Researcher: This site on a bacterial ASCH domain-containing protein mixes charged side chains, exposed backbone and nonpolar patches. A nanobody has to cover the greasy parts while compensating polar groups for the water they lose.

The target is: MKGLIIKPNWADLILSGKKTWEIRGSNTKIRGTIALIKSGTGMIFGTAVLTKSFHVTQTALDQGFRNHRIPETVEITYEKPHVWELTAVKRFEEPIPYTHPKGAVIWVNLPDELF

The starting nanobody is: QVQLVESGGGLVQAGGSLRLSCAASGRTSNILQMGWYRQAPGKQRELVAAISTGGITNYGDFVKGRFTISRGNAKNTVYLQMNSLSVEDTAVYYCAAEDDLLPPSYGDRNGGFDYWGQGTQVTVSS

Folding the sequences together gives this model.
């Protein structure tokens, strides 16, 4: 299973179901169930289903607060922002430890037996 | 809102050691990970080491146990002990910090870190 590394504050918005649009600087071909990792914790906090990846305009970002939860006061600096759409979020009652691969910063390959 | 100041770079003989330091100042209360990236001429910037407030570390594959990252008691200072240096370690080394209140700063050059130092040159001579 693929794990997505997300800053803890933004991961909590996803885990609560409030944030369905993760904004990233590029497209991804990864789909289906992914693990949600809080950056810097060495722990998996839940899962979601990645359903879509699409380029987004500034107008769509301006109108999409209910999905991405990024305040207007925060500048998005990506040259080509993309929405990675997340659904079917499951928050774990207790986080699961994993072995972080050396140098991984965005995606982690996780053993299926952890789940 | 956060400033990062590097020190400790310089010229060193192959096989030698250097210790890099980085201090964060400003609104540091939401800083999570701090770390080091490097960029050699004609190459992409690459992760050297990162450390969380809880002491969890992440090293680039090329480090192979030669470097150790540590974090000072106040959590706003990070150190990189660099041992067994080779000419391939010659690069500009950048301090970086992750701010939990900002959205992910993903892209070819940022690696999820929001604040960057000016860089310090490390030159390893044969």
């Amino acid at each position: 299973m693929k794990g997505l590394i997300i800053k803890p504050n933004w991961a909590d918005l996803i885990l609560s179901g409030k944030k369905t649009w993760e904004i990233r600087g590029s497209n991804t071909k990864i789909r289906g169930t992914i693990a949600l990792i809080k950056s810097g914790t060495g722990m998996i906090f839940g899962t979601a289903v990645l359903t879509k990846s699409f380029h987004v305009t500034q107008t769509a970002l301006d109108q999409g607060f209910r999905n991405h939860r990024i305040p207007e006061t925060v500048e998005i600096t990506y040259e080509k922002p993309h929405v990675w759409e997340l659904t079917a979020v499951k928050r774990f009652e207790e986080p699961i430890p994993y072995t972080h691969p050396k140098g991984a910063v965005i995606w982690v390959n996780l053993p299926d037996e952890l789940f | 809102q956060v400033q990062l100041v590097e020190s400790g770079g310089g010229l060193v003989q192959a096989g030698g050691s250097l210790r890099l330091s980085c201090a964060a100042s400003g609104r540091t209360s939401n800083i999570l990970q701090m770390g080091w990236y490097r960029q050699a001429p004609g190459k992409q910037r690459e992760l050297v080491a990162a450390i969380s407030t809880g002491g969890i570390t992440n090293y680039g594959d090329f480090v192979k146990g030669r470097f150790t990252i540590s974090r000072g008691n106040a959590k706003n200072t990070v150190y990189l002990q660099m041992n067994s240096l080779s000419v391939e370690d010659t690069a500009v080394y950048y301090c970086a910090a992750e701010d939990d209140l900002l959205p992910p700063s993903y892209g070819d050059r940022n690696g999820g870190f929001d604040y960057w130092g000016q860089g310090t040159q490390v030159t390893v001579s044969s």

Modeller: The complexes are modelled, so structures and binding outcomes alike are predictions, not measurements. Numbering is sequential along each chain, with no antibody scheme.

Researcher: In the binder's CDR3 loop, Asp100 rests against target Asn9 and hydrogen-bonds to its backbone. What does glycine in place of Asp100 do?

Modeller: It is predicted to be damaging relative to the start. The mutant has no reliable pose, but losing the side chain and loosening the loop could both contribute.

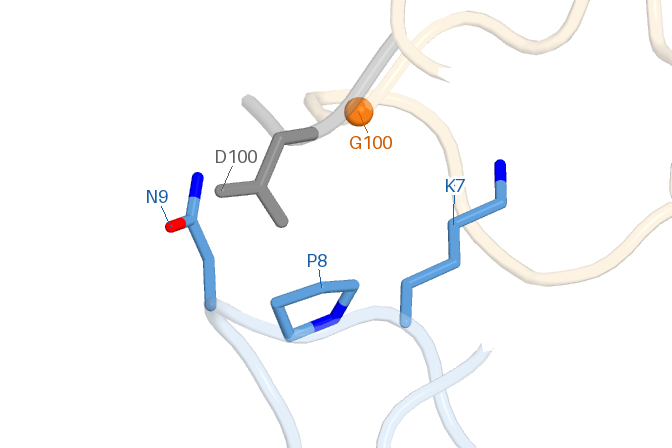
Glycine (orange) in place of binder Asp100 (gray), with target Lys7, Pro8 and Asn9 in blue. Dashes in these pictures mark polar contacts in a single prediction; only those that persist from model to model count as bonds in the text.

Researcher: Binder Asp114, also in CDR3, forms a salt bridge with target Lys7. What about isoleucine in its place?

Modeller: The prediction is damaging, so the starting design stays. The geometry is uncertain, though isoleucine's inability to pair with a charge is a likely cause.

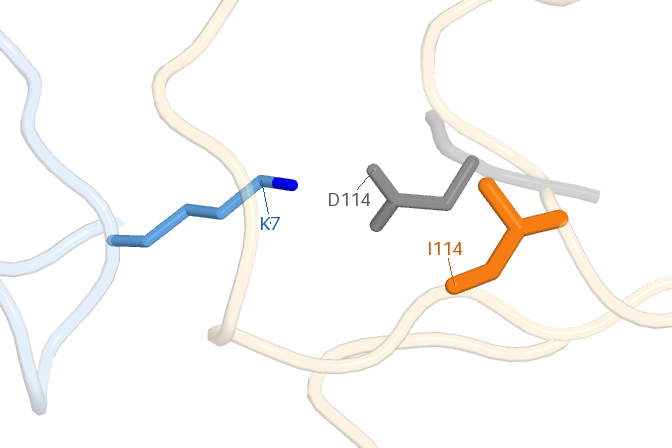
Isoleucine in place of binder Asp114, with target Lys7.

Researcher: CDR3's Tyr106 hydrogen-bonds to the backbone of target Ile5 and lies against target Arg24, Tyr78 and Ile106. How does arginine in place of Tyr106 fare?

Modeller: It is predicted to be advantageous, and this mutant becomes the best design so far. Arginine only grazes target Tyr78, and binder Gln33 loses its hydrogen bond to target Ser39, so the contacts don't explain the gain.

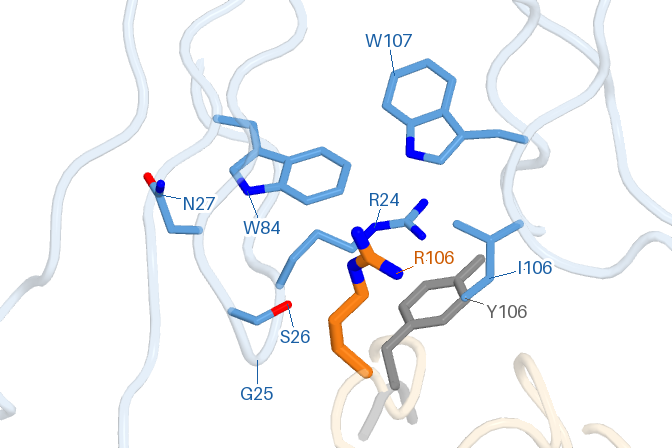
Arginine in place of binder Tyr106, with target Arg24, Ser26 and Ile106.

Researcher: With arginine carried forward, binder Asp100 keeps its contacts with target Asn9, and its backbone bonds to target Trp10. What does glycine in its place do here?

Modeller: Here it is predicted to be severely damaging. Glycine makes only a backbone hydrogen bond to target Asn9, suggesting that the aspartate side chain helps seat this loop.

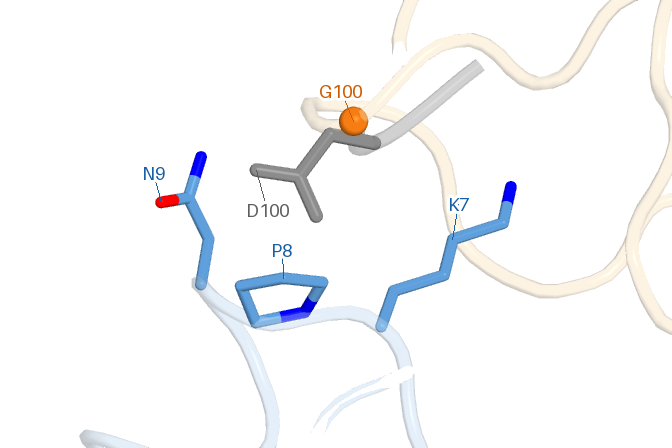
Glycine in place of binder Asp100, with target Lys7, Pro8 and Asn9.

Researcher: And histidine in place of binder Arg106, which just brushes target Tyr78?

Modeller: That mutation is predicted to be damaging. Histidine makes the same faint contact, so the difference may lie in arginine's reach or more dependable positive charge.

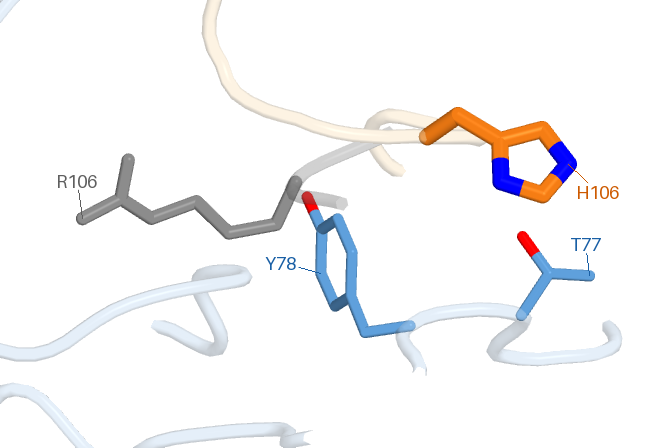
Histidine in place of binder Arg106, with target Thr77 and Tyr78, the old binder overlaid on the new pose.

Researcher: What about serine in place of binder Asp100, the contact for target Asn9 and Trp10?

Modeller: A damaging effect is predicted. Serine hardly reaches target Lys7 and Asn9, so a short, neutral hydroxyl seems a poor substitute for the carboxylate.

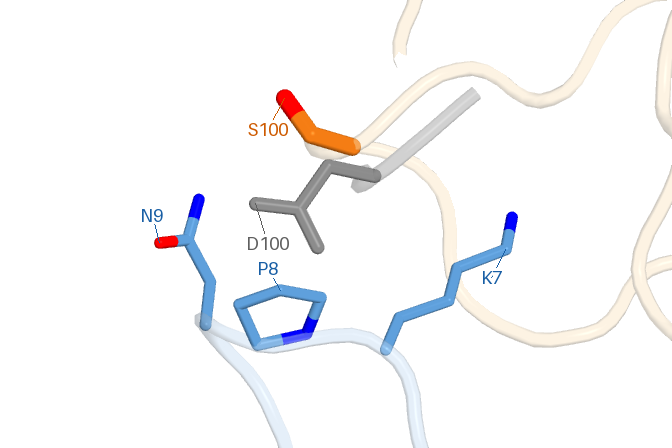
Serine in place of binder Asp100, with target Lys7, Pro8 and Asn9.

Researcher: CDR3's Glu98 lies along target Lys7 and hydrogen-bonds to target Ser39. What happens with histidine in its place?

Modeller: It is predicted to be highly damaging, and no trustworthy pose emerges. Glutamate plausibly suits this spot by accepting a hydrogen bond while holding negative charge near the lysine.

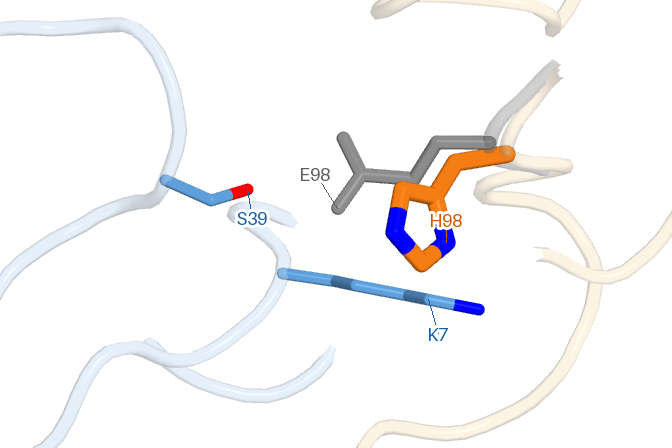
Histidine in place of binder Glu98, overlaid on the earlier design's pose, with target Lys7 and Ser39.

Researcher: The backbone of CDR3's Leu102 hydrogen-bonds to target Lys7 and Trp10. How about alanine in place of Leu102?

Modeller: Strongly damaging, by prediction, with the binder's placement unresolved. Alanine has the same backbone groups, so those bonds alone don't explain it. Leucine's bulk may support the loop's shape.

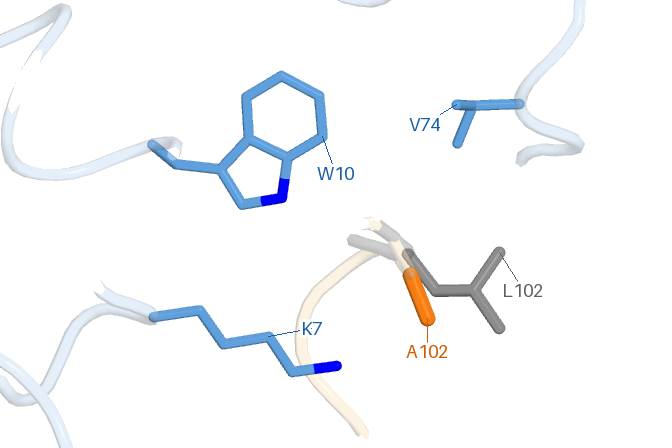
Alanine in place of binder Leu102, with target Lys7, Trp10 and Val74.

Researcher: In CDR2, Ser52 sits against target Gly40 and hydrogen-bonds to its backbone. What does isoleucine in place of Ser52 do?

Modeller: This is predicted to be very damaging. There is no dependable pose to inspect, but isoleucine lacks the hydroxyl, and its branched side chain may crowd the target's backbone.

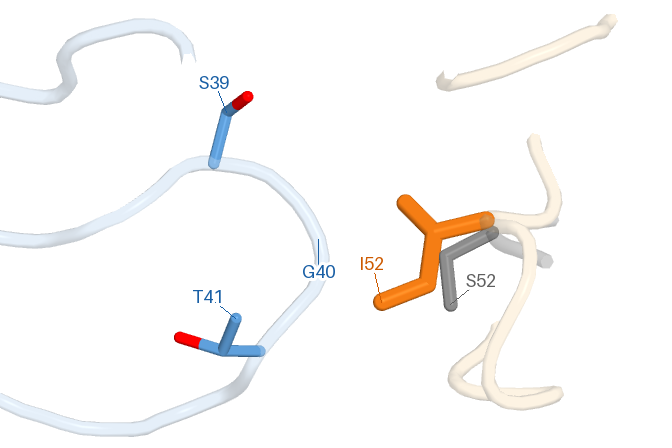
Isoleucine in place of binder Ser52, overlaid on the earlier design's pose, with target Ser39, Gly40 and Thr41.

Researcher: What of aspartate in place of binder Arg106, with its glancing contact to target Tyr78?

Modeller: The charge reversal is predicted to be damaging. Aspartate settles against that tyrosine, and binder Gln33 regains its bond to target Ser39. However, binder Asn58 and Asp100 lose hydrogen bonds to target Ala104 and Trp10 respectively. A preference for positive charge would fit tyrosine, histidine and aspartate all trailing arginine.

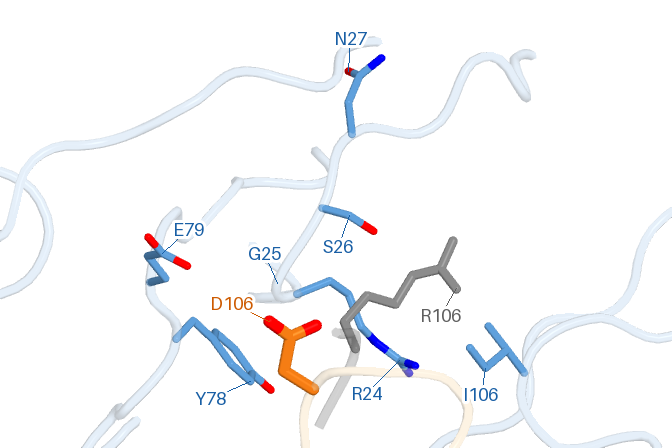
Aspartate in place of binder Arg106, with target Arg24, Tyr78 and Glu79.

Researcher: CDR2's Ile56 leans on target Thr41. How does alanine in its place fare?

Modeller: It is predicted to be severely damaging. The mutant cannot be placed with confidence, but a methyl group is probably too short to cover that target loop.

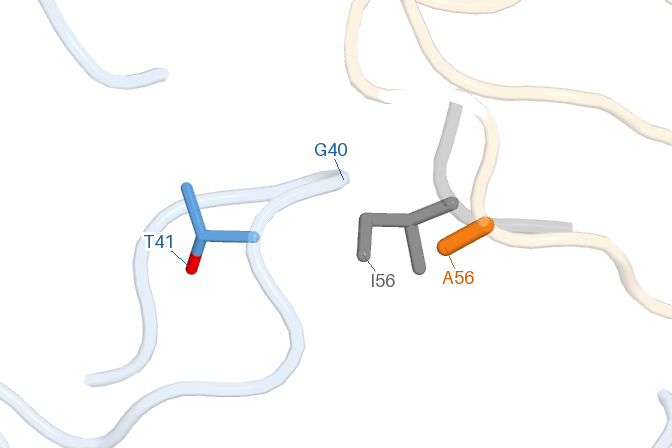
Alanine in place of binder Ile56, with target Gly40 and Thr41.

Researcher: CDR3's Gly112 makes only faint contact with target Lys7. What about leucine in place of Gly112?

Modeller: The prediction is advantageous, and leucine joins Arg106 in the best design so far. It nestles against target Ile5, Ile6 and Lys7, while binder Asp100 gains a hydrogen bond to target Asn9. Leucine likely buries nonpolar surface that glycine leaves uncovered.

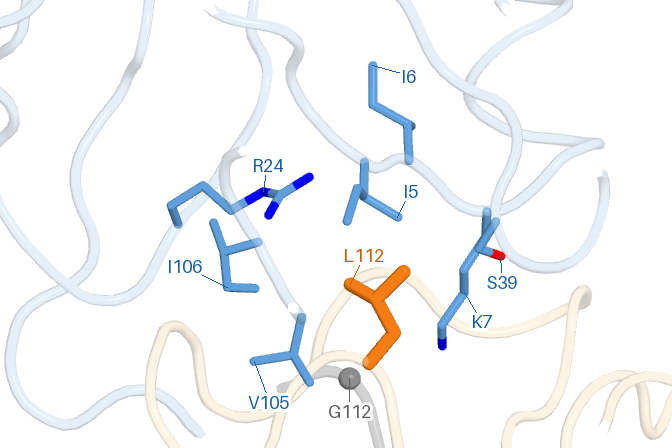
Leucine in place of binder Gly112, with target Ile5, Ile6 and Lys7.

Researcher: In CDR1, Leu32 rests on target Pro8. What does isoleucine in its place do?

Modeller: It is predicted to be advantageous and is carried forward too. The proline contact persists, binder Asn58 now presses against target Gly103, and binder Gln33 loses contact with target Gly40. Branching nearer the backbone may subtly adjust the fit.

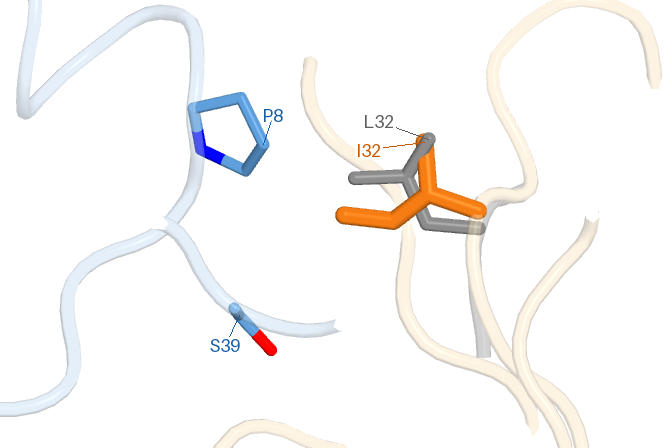
Isoleucine in place of binder Leu32, with target Pro8 and Ser39.

Researcher: Binder Asp100 now lies against target Pro8 and Asn9, with hydrogen bonds to Asn9 and Trp10. How does serine in its place fare in this setting?

Modeller: It is predicted to be damaging. Serine only skims target Lys7, Asn9 and Trp10. Binder Leu112 gains contact with target Ile106, but losses include the hydrogen bonds from binder Pro103 to target Lys7 and binder Asp108 to target Ser26. Aspartate appears to organize the wider loop.

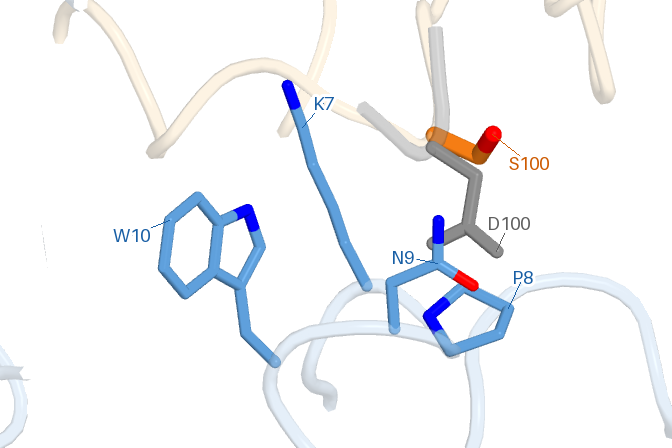
Serine in place of binder Asp100, with target Lys7, Pro8, Asn9 and Trp10.

Researcher: And histidine in place of binder Asp114, the salt-bridge partner of target Lys7?

Modeller: A strongly damaging effect is predicted. Histidine scarcely meets the lysine, and the backbones of binder Leu102 and Pro103 lose bonds to target Trp10 and Lys7 respectively. As with isoleucine, the missing negative charge is the likely cause.

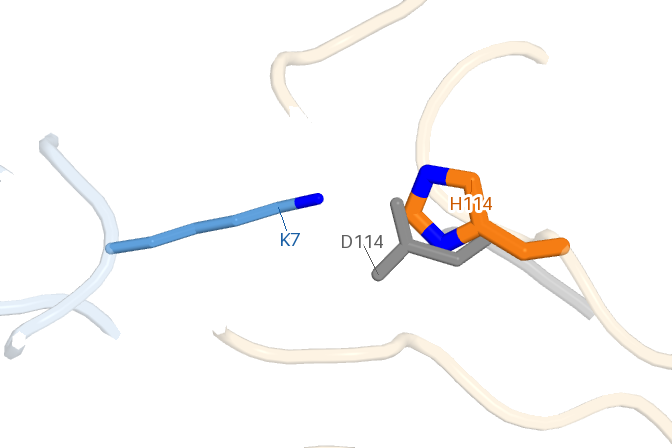
Histidine in place of binder Asp114, with target Lys7.

Researcher: Binder Ile56 now rests on target Gly40. What happens with lysine in its place?

Modeller: It is predicted to be tolerated, with essentially no change, so isoleucine stays. Lysine lies across target Gly40 and Thr41. Its hydrocarbon stem probably provides coverage that alanine cannot.

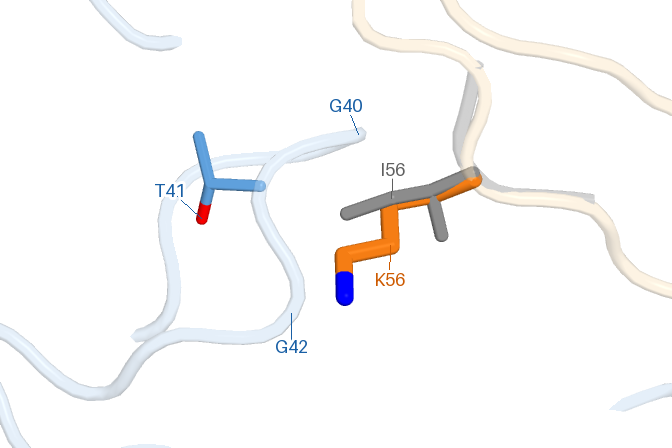
Lysine in place of binder Ile56, with target Gly40, Thr41 and Gly42.

Researcher: Binder Leu112 contacts target Ile5, Ile6 and Lys7. How about phenylalanine in its place?

Modeller: That is predicted to be highly damaging. The ring keeps those contacts and adds target Ser39, and binder Pro104 meets target Trp10. However, binder Asn58 no longer presses on target Gly103, and binder Asp108 loses its bond to target Ser26. The larger, rigid ring may disturb the surrounding fit.

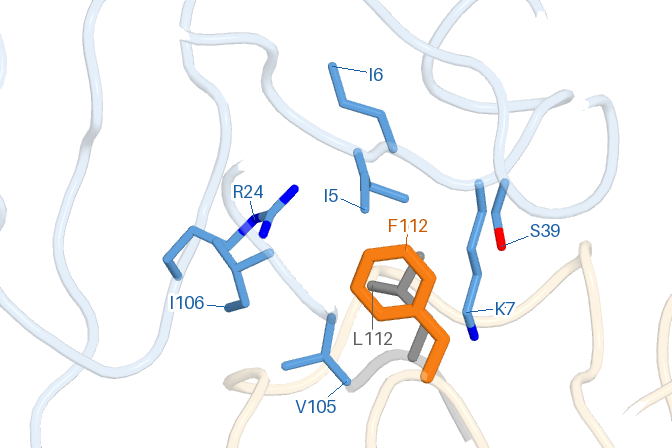
Phenylalanine in place of binder Leu112, with target Ile5, Ile6, Lys7 and Ser39.

Researcher: Which design is best overall?

Modeller: The binder with arginine in place of Tyr106, leucine in place of Gly112 and isoleucine in place of Leu32. Together these are predicted to be strongly advantageous over the start, and the interface is modelled with confidence.

Its sequence is: QVQLVESGGGLVQAGGSLRLSCAASGRTSNIIQMGWYRQAPGKQRELVAAISTGGITNYGDFVKGRFTISRGNAKNTVYLQMNSLSVEDTAVYYCAAEDDLLPPSRGDRNGLFDYWGQGTQVTVSS

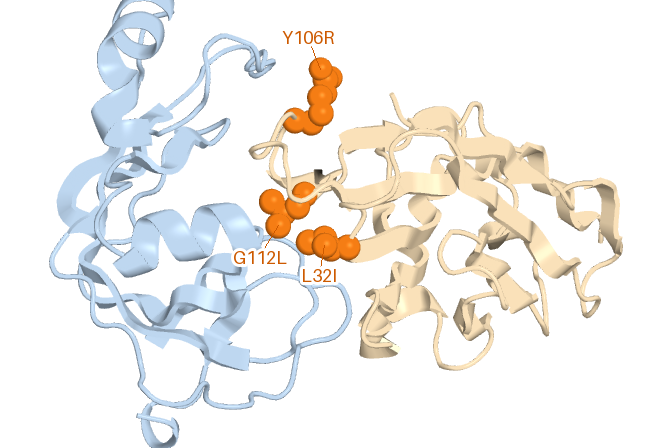
The final complex, with the target pale blue, the binder pale orange and side chains that differ from the start as orange spheres.

Researcher: What does this target want from a binder?

Modeller: The predictions favor a CDR3 built around target Lys7, with aspartate at binder position 114 for the salt bridge, glutamate at 98 alongside, and leucine at 112 covering the adjacent nonpolar strand. They also favor aspartate at binder position 100, against target Asn9, and leucine at 102. Arginine is preferred at 106, though its contacts don't show why.

Elsewhere on the binder, they favor a small hydrogen-bonding serine at 52, a side chain at 56 long enough to cover the target's Gly40 loop, and isoleucine at 32 against target Pro8. They argue against removing those CDR3 carboxylates, trimming binder positions 56 or 102 to alanine, or putting isoleucine at 52 or phenylalanine at 112, where extra bulk seems to cost more than it contributes.